User: The target is a bacterial diaminobutyrate--2-oxoglutarate transaminase, possibly just one domain.

Target sequence: MAAGLATLRFIKEQELPERARLLGERLQHRLDALADRQDCIGDVRGLGLMVGVEIVDGREQPDRLGHIPASPRLAAQIQQECLKCGLILEVGGRHSSVIRFLPPLIITEEQVDEIIDRFSEAVQAAREALSC

Starting antibody Fv: VH: DVQLQESGPSLVKPSQTLSLTCSVTGDSITSNSLSWIRKFPGNRLEYMGYVRHNDRKFYNPSLKSRISITRDTSKNQYYLDLNSVTTEDTATYYCANRNKSYWGQGTLVTVSA VL: DIVLTQSPATLSVTPGNSVSLSCRASQSITDELHWYQQKSHESPRLLIKYVNDRASGIPSRFSGSGSGTDFTLSINSVETEDFGMYFCQQDLDWPATFGGGTKLEIK

Model: Every structure and every effect on binding described here comes from computation, not experiment.

User: Numbering each chain sequentially, what happens with HC Y to I at position 50 and R to Y at 98? Y50 hydrogen-bonds to target H29 and D32, and R98 salt-bridges to target D36.

Model: The design ranks far worse, with no reliable pose. Neither replacement can reproduce those polar bonds, which is the likely cost.

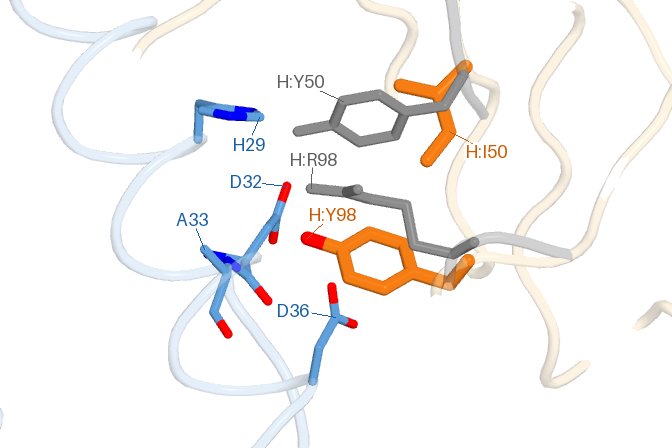
HC Y50I and R98Y overlaid on the parent's pose near H29, D32 and D36, with old side chains gray, new ones orange and target residues blue. Throughout, dashed lines are the polar contacts of just the one model drawn; the text goes by what most predictions agree on, which may be fewer bonds.

User: What about HC R to I at 56, HC F to L at 58 and LC E to N at 32? On the target, R56 bonds to Q28, D32 and V44, F58 lies against E25, Q28 and H29, and E32 pairs with R37.

Model: This is predicted to destabilize the complex. I56 only grazes Q28, L58 keeps E25 and H29, and N32 makes no lasting contact. Fewer salt bridges and thinner packing may both contribute.

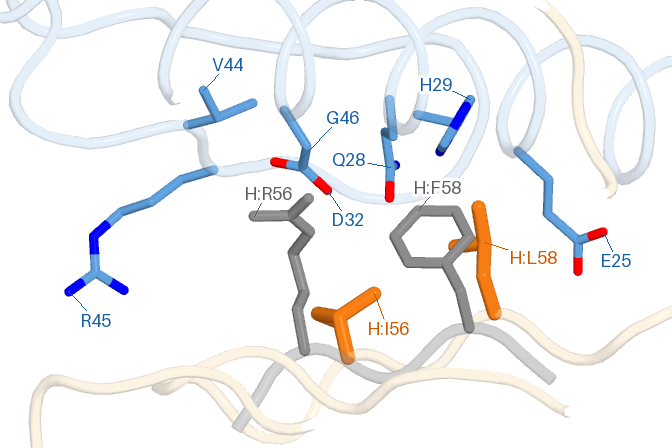
HC R56I and F58L near target E25, Q28, H29 and D32.

User: Suppose HC takes Y to A at 50 and R to L at 52, and LC takes Y to F at 50. Besides HC Y50's bonds, this involves R52's salt bridges to target D32 and D36, and LC Y50's packing against target R37.

Model: Predicted binding is much weaker, and the pose is uncertain. Stripping two partners from D32 probably matters more than removing the LC hydroxyl.

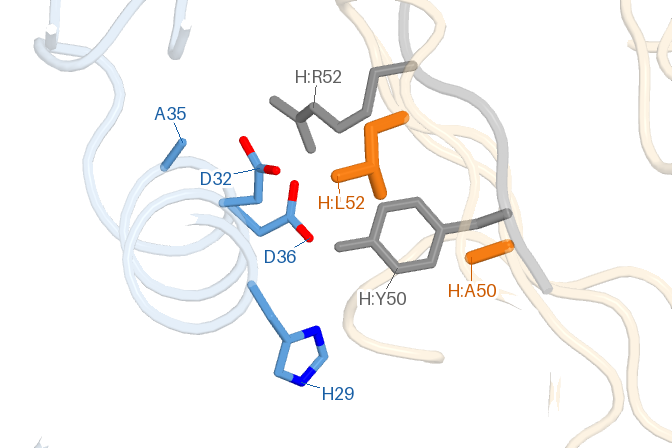
HC Y50A and R52L near target H29, D32 and D36.

User: And HC R to N at 56 with F to N at 58, both of which touch target Q28?

Model: It ranks far below the parent, without a dependable pose. Asparagine probably lacks the ring's broad surface for covering the target helix.

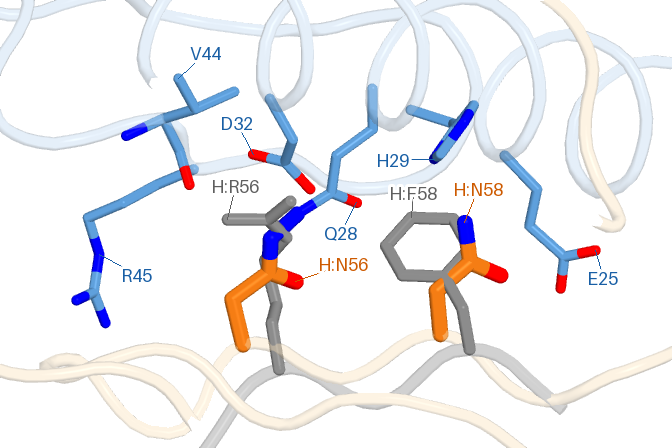
HC R56N and F58N near target E25, Q28, H29 and D32.

User: How about HC R to N at 56 with R to Y at 98? These arginines pair with target D32 and D36, respectively.

Model: The complex is predicted to be greatly destabilized, and no clear pose emerges. Removing two positive charges facing an acidic patch is a plausible cause.

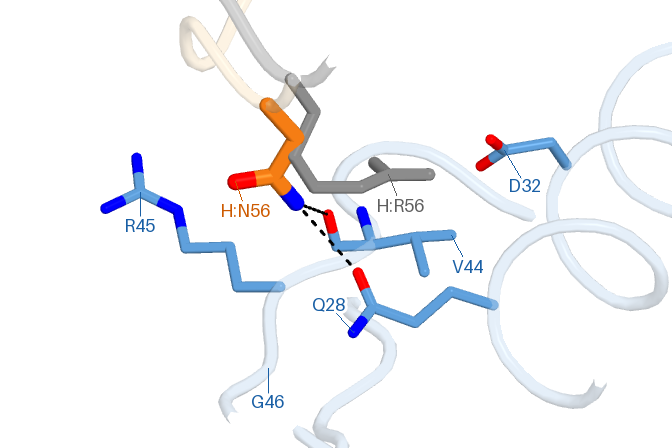
HC R56N near target Q28, D32 and V44.

User: What of HC R to V at 56, the D32 partner again, with N to K at 99, which has no stable contact?

Model: This design ranks better and becomes the parent. V56 just brushes target Q28, while K99 rests against D36. HC R52 gives up its D36 salt bridge and packs against V44. So R56 is replaceable here, perhaps because the lysine restores positive charge near the acids.

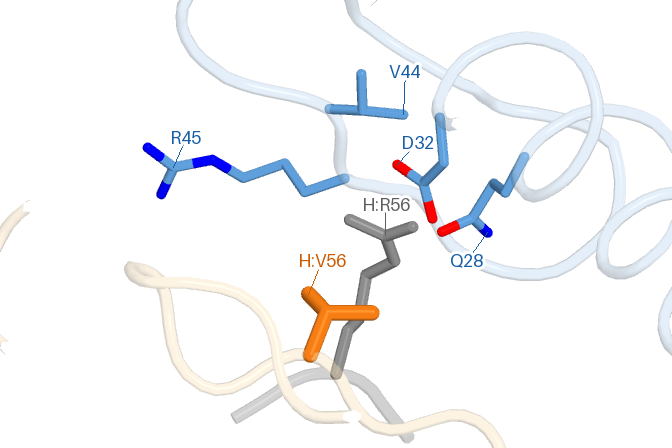
HC R56V near target Q28, D32 and V44.

User: Then HC R to H at 52 with LC D to N at 31? They form salt bridges with target D32 and R37, respectively.

Model: It is predicted to bind far more weakly, with no trustworthy pose. Both replacements are essentially neutral, so losing two charge pairs may explain it.

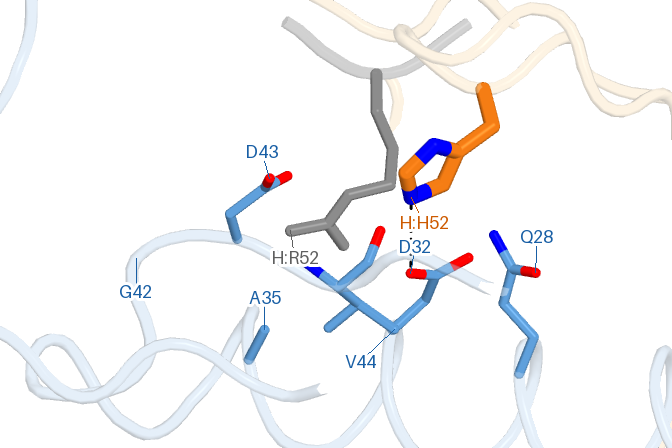
HC R52H near target Q28, D32 and V44.

User: What about HC F to V at 58 and LC D to G at 93? F58 covers target E25, Q28 and H29, and D93 pairs with target R26.

Model: The ranking is worse. V58 retains only Q28, and G93 scarcely reaches H29. Both smaller residues likely leave the helix less covered.

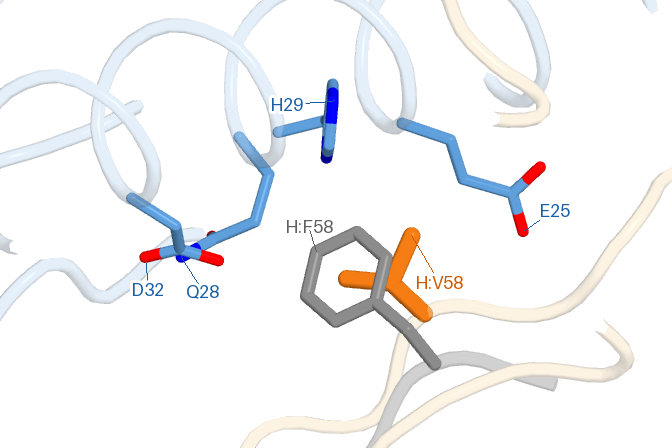
HC F58V near target E25, Q28 and H29.

User: And HC R to I at 52 with LC Y to D at 50? R52 contacts target D32 and V44, and Y50 leans on target R37.

Model: A large destabilization is predicted, and the pose is unresolved. Isoleucine cannot hydrogen-bond to D32, and aspartate probably cannot replace the ring's packing.

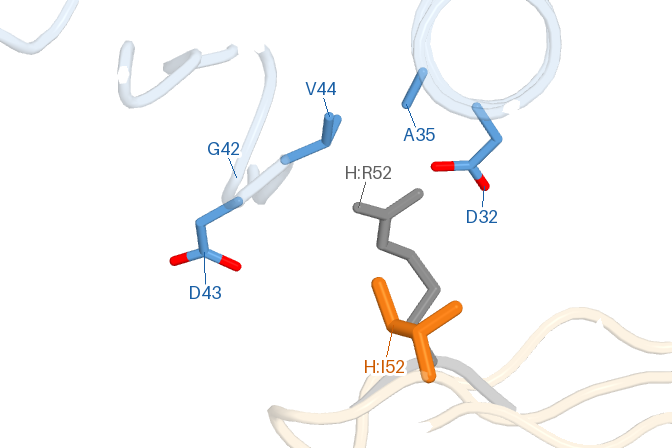
HC R52I overlaid on the parent's pose near target D32 and V44.

User: Consider HC H to R at 53, LC D to Y at 93 and LC A to V at 96. H53 bonds to the target G42 backbone, D93 pairs with R26, and A96 has no consistent contact.

Model: Predicted binding is much tighter, making this the parent. R53 forms a salt bridge with target D43, Y93 spreads over R26, R30 and D113, and V96 lightly touches H29. The new charge pair and broader aromatic contact could both help, but their effects cannot be separated.

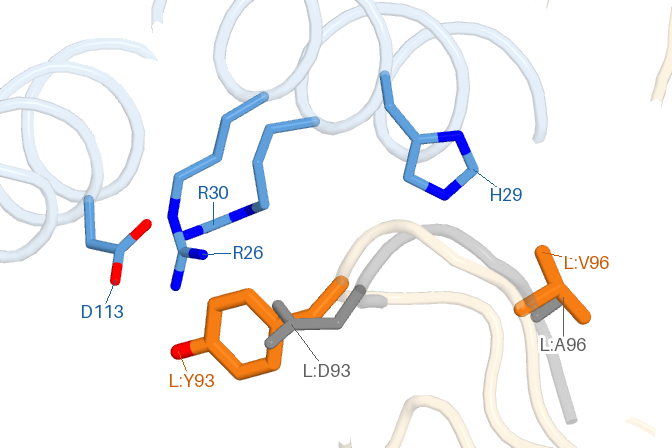
LC D93Y and A96V near target R26, H29, R30 and D113.

User: What follows from HC S to N at 31, LC Y to G at 50 and LC D to V at 91? On the target, S31 skims P62, D63 and G66, Y50 packs against R37, and D91 bonds twice to H29 while sitting near D36.

Model: The design ranks far worse. N31 reaches the target L65 backbone, but G50 loses contact and V91 keeps only its backbone bond to H29. Uncovering R37 may be the larger cost.

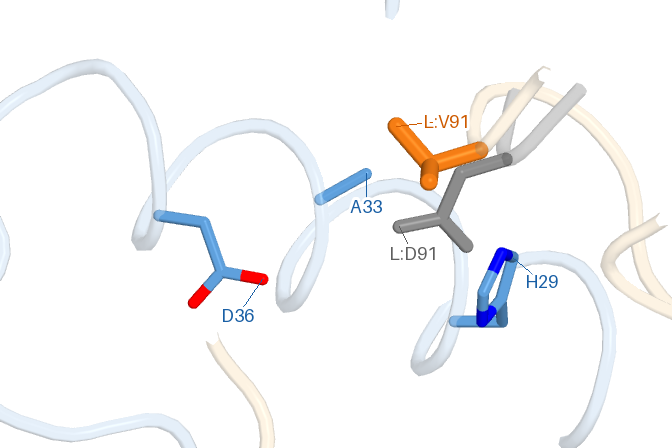
LC D91V near target H29, A33 and D36.

User: How about HC N to A at 54, which bonds to the target V44 backbone, and LC D to N at 91, the H29 partner?

Model: The ranking is about level, so the parent stays. A54 makes no lasting contact, and N91 keeps only the backbone bond to H29. Relief of repulsion with target D36 may offset the lost bonds.

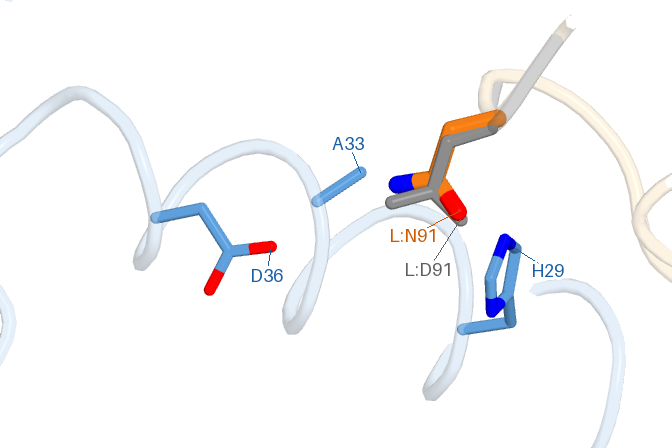
LC D91N near target H29, A33 and D36.

User: Take HC Y to N at 50, HC K to L at 99 and LC L to I at 92. Y50 engages target H29 and D32, K99 packs against D36 and bonds to its backbone, and L92 touches R30.

Model: This is predicted to destabilize the complex greatly. I92 and L99 keep their packing, but L99 loses the hydrogen bond and N50 holds nothing. Asparagine seems too short to stand in for the tyrosine.

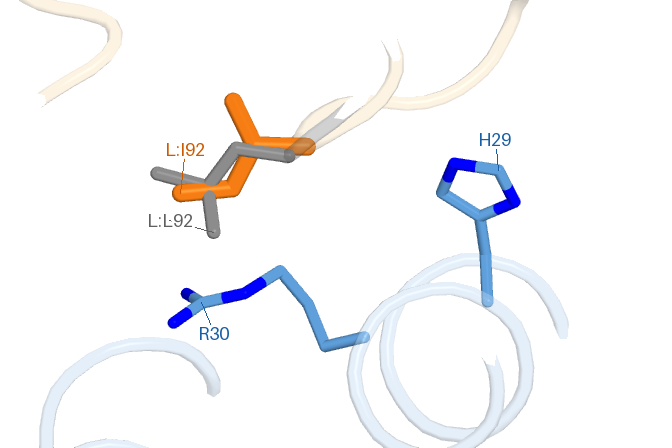
LC L92I near target H29 and R30.

User: And HC S to G at 28 with S to P at 31? S28 has no regular contact, and S31 only skims the target loop around P62.

Model: Predicted binding is essentially unchanged. Neither new residue holds the target, so there was probably little to lose.

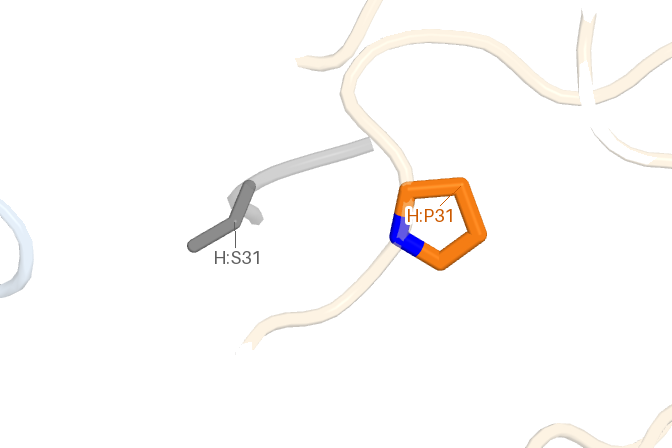
HC S31P with the parent overlaid on the new pose and no target residue close enough to draw.

User: What about HC R to I at 98 and LC E to K at 32? They pair with target D36 and R37, respectively.

Model: It ranks far worse. I98 loses contact, and K32 settles against target A33. HC K99 takes over the D36 salt bridge, apparently not enough to compensate, and a lysine near R37 may add repulsion.

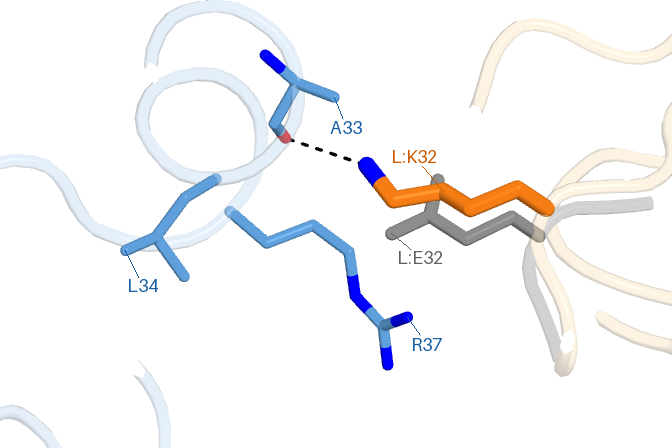
LC E32K near target A33 and R37.

User: Suppose HC has R to N at 52 and N to A at 54. R52 now contacts target Q28, D32 and V44, and N54 bonds to the V44 backbone.

Model: The pair is predicted to stabilize the complex and is carried forward. N52 hydrogen-bonds to D32 and the V44 backbone, while A54 nestles against D43 and R45 and bonds to R45 through its backbone. HC T30 and S31 also engage target G66 and P62. Shorter side chains may let the loops sit closer, so position 52 seems to need well-placed bonds more than charge.

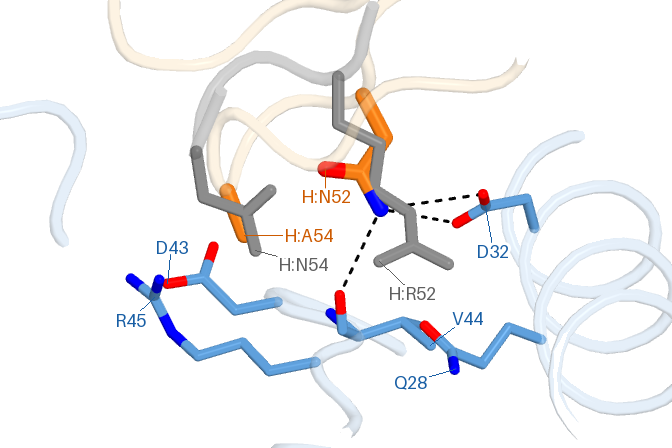
HC R52N and N54A near target D32, D43, V44 and R45.

User: And HC Y to K at 50 with N to D at 52? Both hydrogen-bond to and pack against target D32, and Y50 does likewise with H29.

Model: Much weaker binding is predicted. K50 bonds to H29 and salt-bridges to D32, but the ring's packing is gone and D52 puts a negative charge beside D32. Both probably hurt.

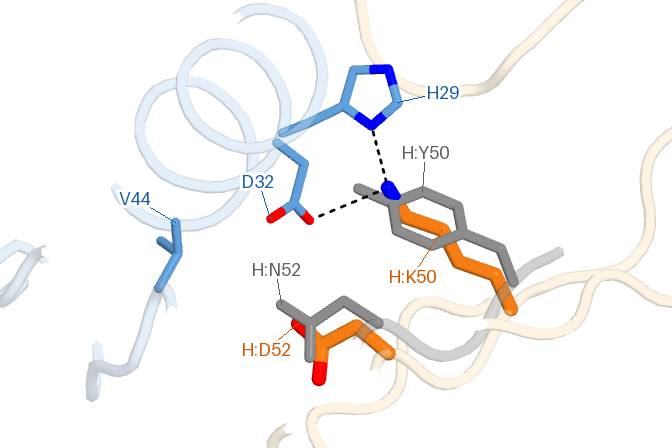
HC Y50K and N52D near target H29, D32 and V44.

User: Which design ranks best overall?

Model: The one combining HC N52, R53, A54, V56 and K99 with LC Y93 and V96. It ranks far better than the start and has a confidently predicted interface.

Its sequence: VH: DVQLQESGPSLVKPSQTLSLTCSVTGDSITSNSLSWIRKFPGNRLEYMGYVNRADVKFYNPSLKSRISITRDTSKNQYYLDLNSVTTEDTATYYCANRKKSYWGQGTLVTVSA VL: DIVLTQSPATLSVTPGNSVSLSCRASQSITDELHWYQQKSHESPRLLIKYVNDRASGIPSRFSGSGSGTDFTLSINSVETEDFGMYFCQQDLYWPVTFGGGTKLEIK

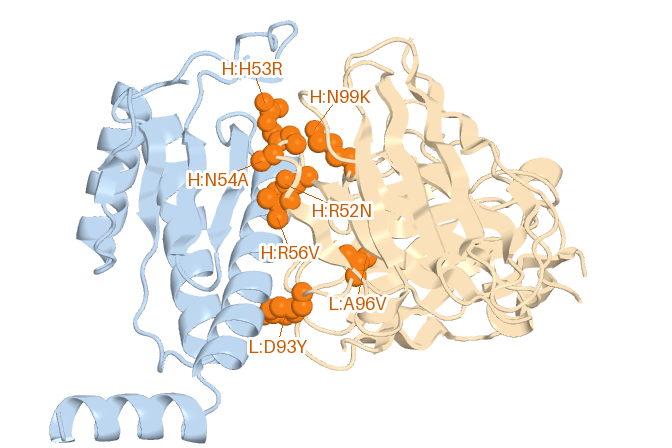
The final complex, with the target pale blue, the binder pale orange and changed side chains as orange spheres.

User: What does this target want from a binder?

Model: The predictions favor aromatic cover on the target helices: HC Y50 on H29 and D32, HC F58 on E25, Q28 and H29, LC Y93 on R26 and R30, and LC Y50 on R37. They favor complementary charges too, with HC R98 and K99 at D36, HC R53 at D43, and LC D31 and E32 at R37. Near the target's D43 to R45 strand, compact HC N52, A54 and V56 fit well, with N52 also bonding to D32.

They disfavor shrinking those aromatics, replacing HC R98 with an uncharged residue, putting a hydrophobic or acidic residue at HC 52, and placing a positive charge near R37. Since the changes always come in groups, each single-position preference remains an inference.